The target is bacterial Peptidase E: MDRQIIAIGGGGFGRHPGTGIIEKYILQQSDKEKPNICFIPTATGDSDSYIVSYYTTLNKLNCKPTHLDFFKRTTDLEKLIKEQDVIFVGGGNTKSMLSVWKEWGLDTILKKAYMEGTIMSGVSAGAICWFEKGVTDSWVDKLNVMECLNFTRGNCCPHYDEEAERKPSLLKFINENLLSDCYAIDGGCAVHIKNDELYKAISFKNGKNTYLVRKENGKVNEVPLPRINIS

The starting binder is a nanobody, numbered sequentially along its chain: QWQLVESGGGLVQAGGSLRLSCTASGFTFPIAAMGWYRQTAGNEREWVALIFDGGRTLYADSVKGRFTISRDNAKNTVYLQMNSLKPEDTAVYYCTAIALIGGGLHELYWGQGTPVTVSS

This is the structural model for those sequences.
Amino acid sequence: MDRQIIAIGGGGFGRHPGTGIIEKYILQQSDKEKPNICFIPTATGDSDSYIVSYYTTLNKLNCKPTHLDFFKRTTDLEKLIKEQDVIFVGGGNTKSMLSVWKEWGLDTILKKAYMEGTIMSGVSAGAICWFEKGVTDSWVDKLNVMECLNFTRGNCCPHYDEEAERKPSLLKFINENLLSDCYAIDGGCAVHIKNDELYKAISFKNGKNTYLVRKENGKVNEVPLPRINIS
Amino acid sequence: QWQLVESGGGLVQAGGSLRLSCTASGFTFPIAAMGWYRQTAGNEREWVALIFDGGRTLYADSVKGRFTISRDNAKNTVYLQMNSLKPEDTAVYYCTAIALIGGGLHELYWGQGTPVTVSS
Repeated sequence: MDRQIIAIGGGGFGRHPGTGIIEKYILQQSDKEKPNICFIPTATGDSDSYIVSYYTTLNKLNCKPTHLDFFKRTTDLEKLIKEQDVIFVGGGNTKSMLSVWKEWGLDTILKKAYMEGTIMSGVSAGAICWFEKGVTDSWVDKLNVMECLNFTRGNCCPHYDEEAERKPSLLKFINENLLSDCYAIDGGCAVHIKNDELYKAISFKNGKNTYLVRKENGKVNEVPLPRINIS
Repeated sequence: QWQLVESGGGLVQAGGSLRLSCTASGFTFPIAAMGWYRQTAGNEREWVALIFDGGRTLYADSVKGRFTISRDNAKNTVYLQMNSLKPEDTAVYYCTAIALIGGGLHELYWGQGTPVTVSS
């Protein structure tokens, strides 16, 4: 089974009730006719409005949507995750989310599911969590580098064009060797990783890109990735 | 076997009121929330209102101040009081429930729908 991650820089059902174009792309990567998709909204503390937005968008699509709540009674996580074809992780506070997941062992359970072909996906916090490290503001009023779950090699910076501090901070972190090669993902874009390799860079919004940012010969370079436009 | 049974739909003049009700039965799982979606002619279903088992409510912007969701815990019934109705409120109204199906996992369930027509 292919190992897949779809990391979204920003957008989707949590920000603007949309056509579901990002969500449709994710669902189409499953070999199931009607995939089971599970939303994990831990990064917002299981925000009710985010859950409503999820169901509003996903009910329009050919899938079986569920969501996973950690602030009520929780049992048998491994069985529940094993039944899913697609995992979608919402944005919010990455540090808080990963702390809750590690306490419940969800990180290990998701890793097993990923290795067995369950599609991992997410936006913002749910984009960076799959990589070695991510750029986040989870614990101070500034951007930092955070160690993440390391399901796949490389690093991730979401919201690249959406927050003025993102680009200068990323370039600084790489120049100072706090990060190595990093996918910098604009809002409305995604990277699709298959078997630890970049499979596709996707733009769902005109004029938006994903970049590979890395240090070569002492110089930080930002190179736009060849992209597929989906609208 | 579970059921969500809506009632209270019908024809009403603009400015009027209707009260929808939905009774949940046969669920072997706890119901975390109940609420309403609607579908206008030629459009996709849209969310209207939701009430959680603790009493917390959420409303779509289009109905805030005009619609009120409430529940009767003893009867496992949710109500939607719809006031100051407009022709654009004409839709099939679907009762929904979010049920805890195990281990923190939730799923959304749908009723059959009850039509509401608001004449001008």

All structures and binding effects here are computed rather than measured, so they may be mistaken.

The first design swaps L to N at position 105 of the binder, in CDR3, and is predicted to be very harmful. The leucine rests against target T66, L68 and L80, whereas with asparagine the binder cannot be placed reliably. A small polar amide probably suits this largely nonpolar patch poorly. The starting sequence remains the reference, the design to beat.

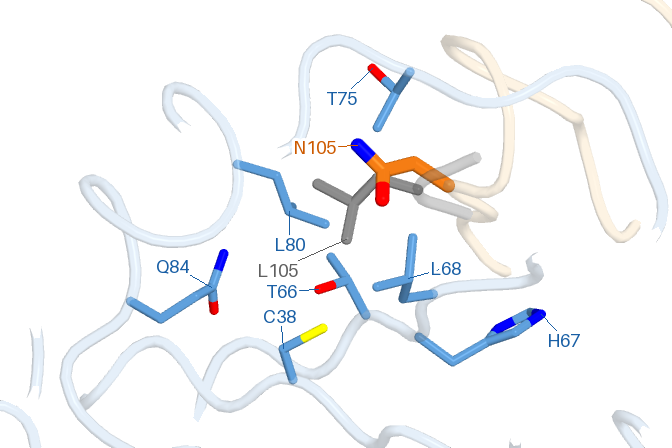
L to N at position 105 near target T66, L68 and L80, with the old side chain gray, the new one orange and target residues blue. In every panel, a dashed line is a polar contact in that particular model; the description keeps to bonds found in a majority of the models.

Swapping G to R at position 102, also in CDR3, is predicted to be helpful. Glycine only grazes target L80. Arginine lies against it and forms a salt bridge with target E83, a combination that apparently outweighs a lost contact between binder L105 and target L68. This design becomes the reference.

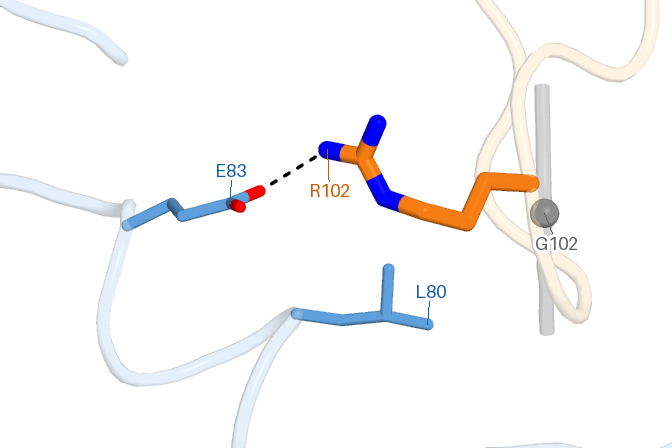
G to R at position 102, beside target L80 and E83.

The next design pairs L to I at position 50 with L to F at position 105, and the predicted effect is very harmful. In CDR2, I50 sits more snugly against target V52, while F105 loses target T66 but reaches C38, L68, L80, I81 and Q84. More contact need not mean a better fit: the ring may be too bulky, though neither swap is tested alone.

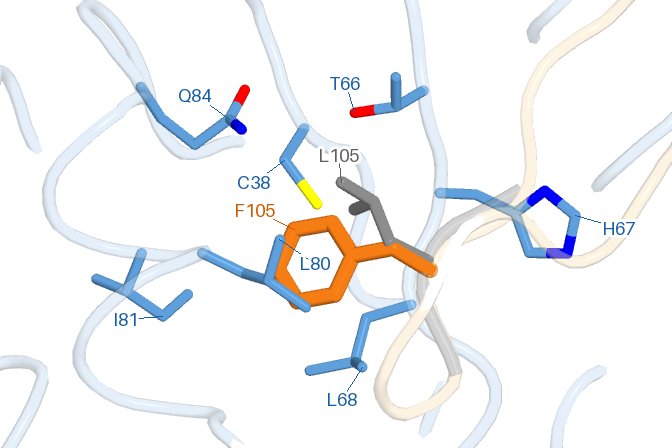
L to F at position 105, among target C38, L68, L80, I81 and Q84.

Changing R to W at position 102 and G to Q at position 103 is predicted to do great harm. Tryptophan leans on target K79 and L80 but gives up the salt bridge to E83. Glutamine meets target T75, which glycine only brushed. The lost charge pair or a less flexible CDR3 could be responsible.

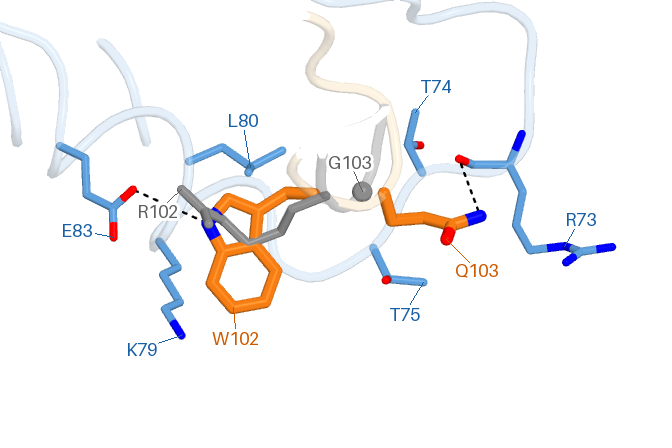
R to W at position 102 and G to Q at position 103, with target T75, K79, L80 and E83.

On its own, L to R at position 105 is predicted to be very harmful. The reference leucine contacts target T66 and L80, but the variant has no dependable binding position. As with asparagine, the likely difficulty is a polar group at a site suited to hydrocarbon.

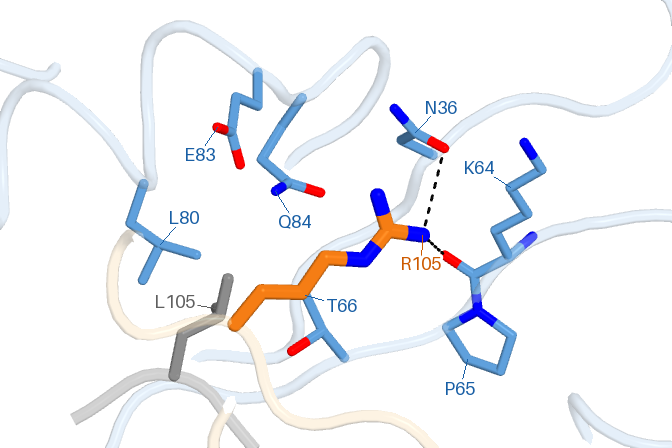
L to R at position 105, near target T66, L80, E83 and Q84.

Together, G to I at position 104 and L to W at position 105 are predicted to be severely harmful. In the reference, G104 forms a backbone hydrogen bond with target D69, next to the leucine's contacts. The variant cannot be positioned with confidence, perhaps because two larger side chains crowd this stretch of CDR3.

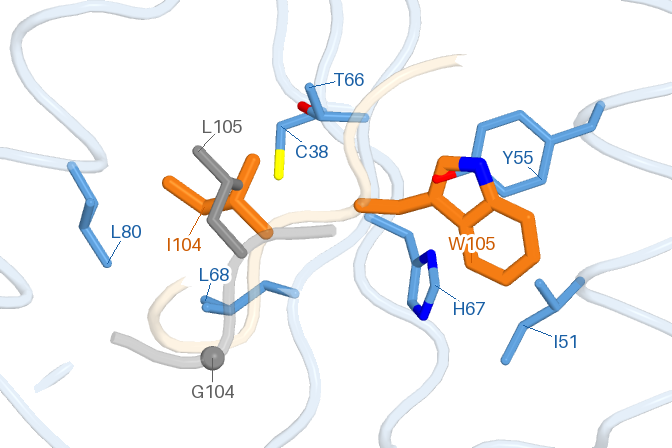
G to I at position 104 and L to W at position 105, overlaid on the reference pose near target T66, H67, L68 and L80.

A design with L to V at position 50 and L to F at position 100 is predicted to be harmful. Valine, like leucine, only skims target V52. In CDR3, F100 reaches target R73 where leucine had no lasting partner, and binder F52 gains contact with target V52. These contacts do not explain the decline, and both swaps are dropped.

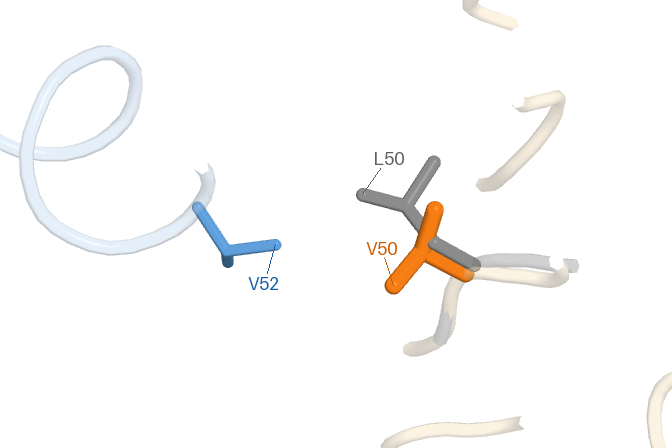
L to V at position 50, beside target V52.

Swapping G to S at position 54 and E to R at position 107 is predicted to be very helpful. Position 54, in CDR2, has no stable target contact before or after. In CDR3, E107 lay against target T66, while R107 only brushes Y55, P65 and T66. Elsewhere, binder D53 gains a salt bridge with target K72. Removing the glutamate's negative charge may help, but the contacts do not settle the cause or which swap matters. Both enter the reference.

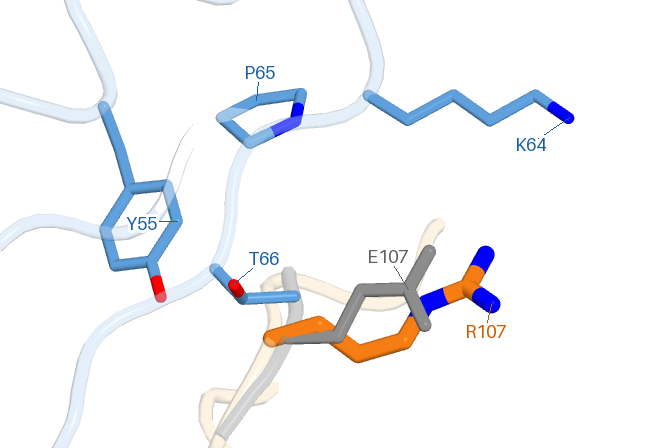
E to R at position 107, near target Y55, P65 and T66.

In CDR1, F to G at position 29 with A to L at position 32 is predicted to be helpful. Glycine gives up the ring's contact with target R73. Alanine grazed target K72, and leucine lightly touches H67 and D69 as well. Such faint contacts leave the gain unexplained, but both swaps are carried forward.

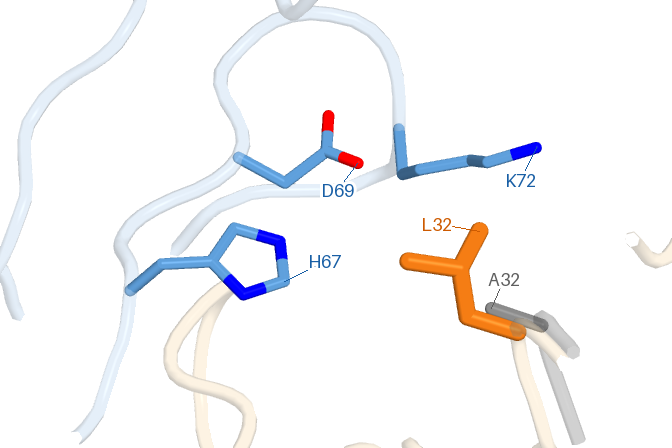
A to L at position 32, near target H67, D69 and K72.

For L to S at position 32 combined with R to V at position 102, the predicted effect is harmful. Serine retains only a light touch on target K72. Valine loses the salt bridge to target E83 and scarcely reaches L80. This fits the earlier benefit of arginine, although serine may share the blame.

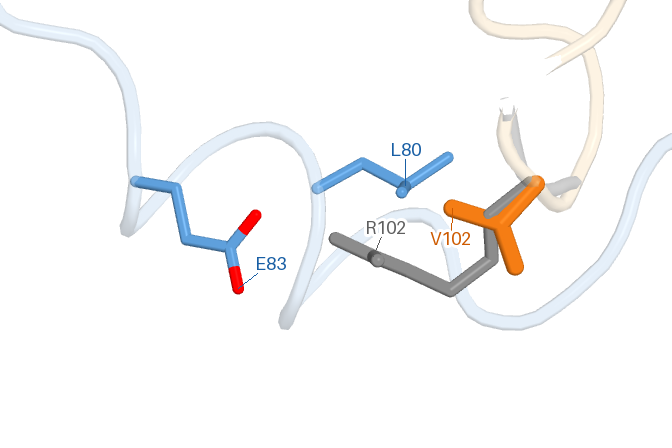
R to V at position 102, beside target L80 and E83.

The single swap of R to Q at position 107 is predicted to be harmless, with no real gain. Both residues skim target Y55, P65 and T66, and binder W47 picks up contact with target T56. A positive charge therefore seems unnecessary here. The reference keeps R107.

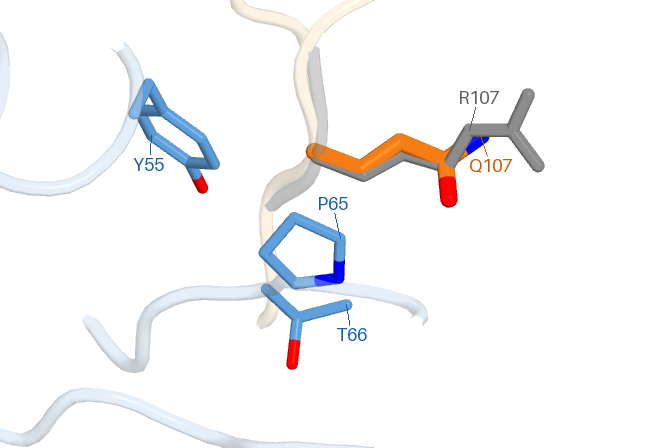
R to Q at position 107, with target Y55, P65 and T66.

Changing L to Y at position 32 and I to Y at position 98 is predicted to be very harmful. Y32 settles against target K72, and Y98, in CDR3, adds target I51 to the existing contact with Y55. Meanwhile, binder F52 loses target V52, and binder D53 loses its salt bridge. The larger rings may push CDR2 out of place.

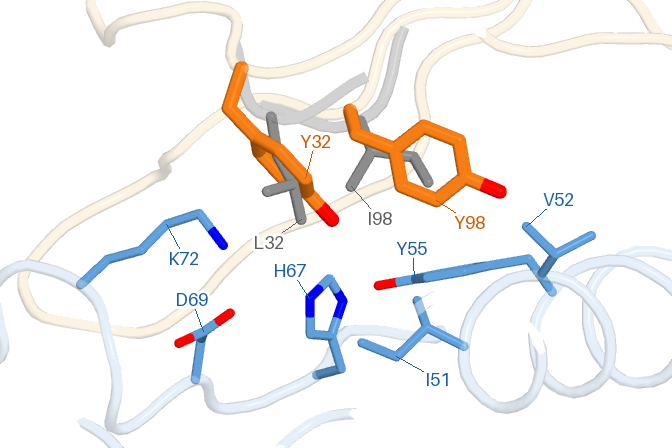
L to Y at position 32 and I to Y at position 98, with target I51, V52, Y55 and K72.

Next come I to K at position 98 and G to M at position 103, a pair predicted to be strongly harmful. In the reference, I98 rests on target Y55, and G103 lies near the target loop from R73 to T75. No reliable complex emerges for the variant. Burying a charge or crowding the loop could each account for this.

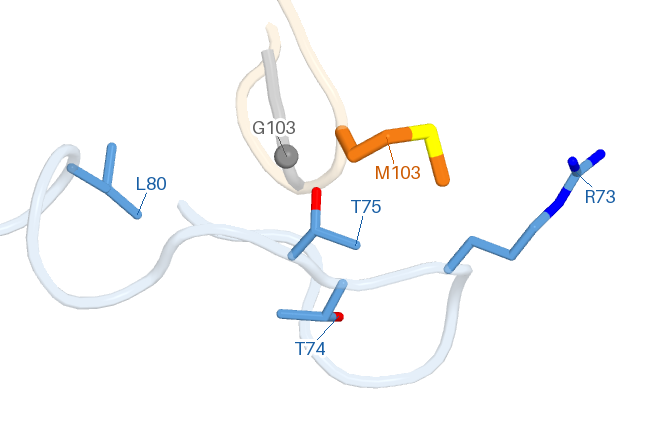
G to M at position 103, near target R73, T74, T75 and L80.

In CDR2, L to Y at position 50 with F to R at position 52 is predicted to be essentially neutral. The old residues both contact target V52, and F52 also meets target D48. Y50 keeps the V52 contact and hydrogen bonds to D48. R52 forms salt bridges with target D48 and D69 but approaches the positive K72, while binder E44 gains a salt bridge with target K60. Repulsion and the cost of shedding water may cancel these gains. The reference stands.

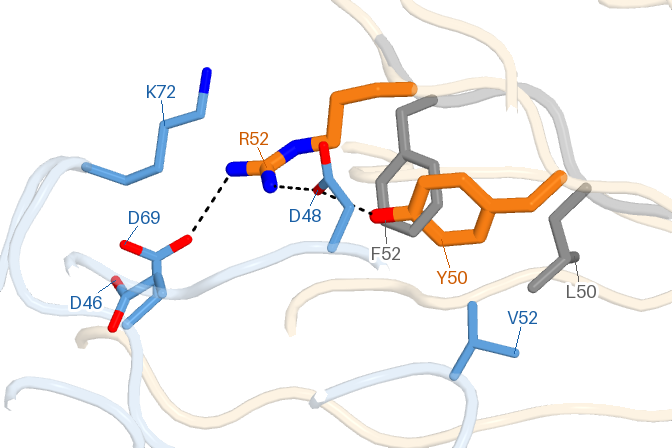
L to Y at position 50 and F to R at position 52, with target D48, V52, D69 and K72.

Swapping R to L at position 56 and I to L at position 98 is predicted to be harmful. In CDR2, L56 still touches target D48 but cannot form arginine's salt bridge. L98 keeps target Y55 and adds H67, and binder W47 gains target T56. The lost charge pair is a plausible cause, though the altered shape at position 98 may also matter.

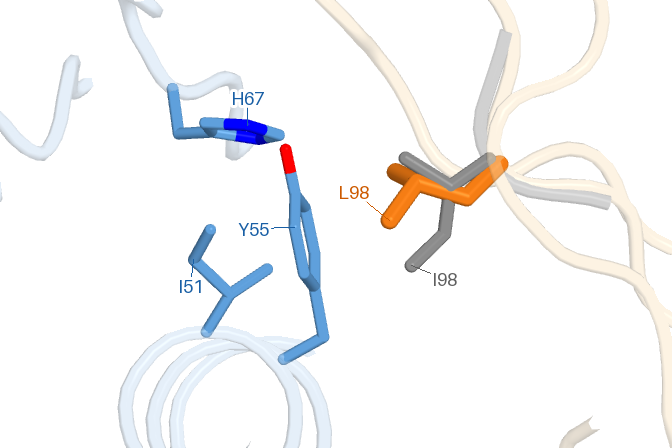
I to L at position 98, near target I51, Y55 and H67.

With G to I at position 104 and L to I at position 108, the predicted effect is very harmful. I104 keeps the backbone bond to target D69 and presses against L68, D69, F70, T74 and L77. Position 108 stays on target Y55, and binder L105 regains target L68. The added contacts do not explain the result, but a branched residue may strain a backbone shape that glycine adopts easily.

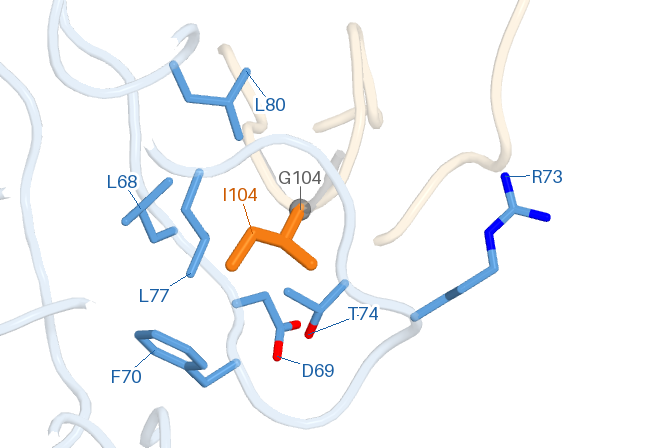
G to I at position 104, among target L68, D69, F70, T74 and L77.

Changing D to S at position 53, in CDR2, is predicted to be harmless, leaving the design about level with the reference. The salt bridge to target K72 disappears, and serine finds no lasting partner. That bridge apparently contributes little, perhaps because water competes for both charges. The reference keeps D53.

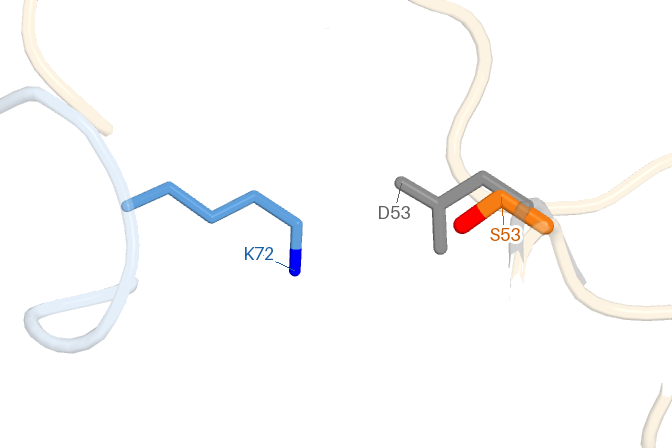
D to S at position 53, beside target K72.

The best design overall, predicted to be far better than the start, is: QWQLVESGGGLVQAGGSLRLSCTASGFTGPILAMGWYRQTAGNEREWVALIFDSGRTLYADSVKGRFTISRDNAKNTVYLQMNSLKPEDTAVYYCTAIALIRGGLHRLYWGQGTPVTVSS

It carries F to G at position 29, A to L at position 32, G to S at position 54, G to R at position 102 and E to R at position 107, and its interface is modelled with confidence.

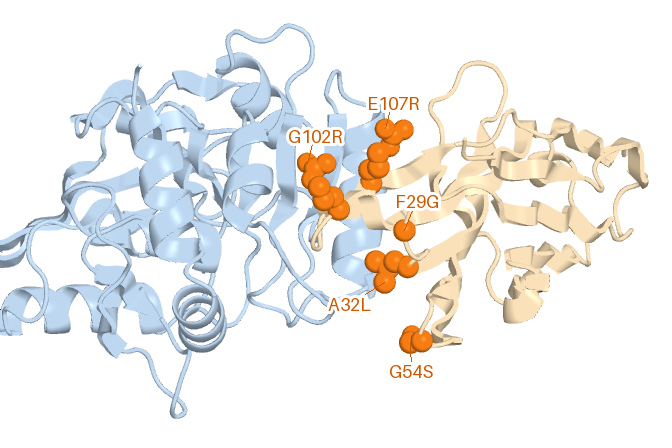
The final complex, with the target pale blue, the binder pale orange and side chains that differ from the start as orange spheres.

Against this target, the predictions favor a CDR3 that pairs backbone to backbone, through binder G104 with target D69 and binder H106 with target H67. Between them, position 105 prefers leucine against target T66 and L80. Aliphatic I98 and L108 cover target Y55, and the long, positive R102 reaches target L80 and E83. At position 107, arginine and glutamine do about equally well, and glutamate may be worth avoiding.

Around this core, the favored design sets hydrophobic L50 and F52 against target V52, although a tyrosine and arginine pair serves about as well. Binder R56 pairs with target D48, while the salt bridge from D53 appears dispensable. Framework residues Y37, E44, W47 and W110 meet target T56, K60, V52 and N59, respectively, but are never varied.

The predictions disfavor polar or charged residues at position 105. Evidence from paired swaps also argues against aromatic rings there, against replacing the glycines at 103 and 104, and against giving up I98, R56 or R102. Extra contacts alone are a poor guide, since several designs that touch more of the target are predicted to bind less well.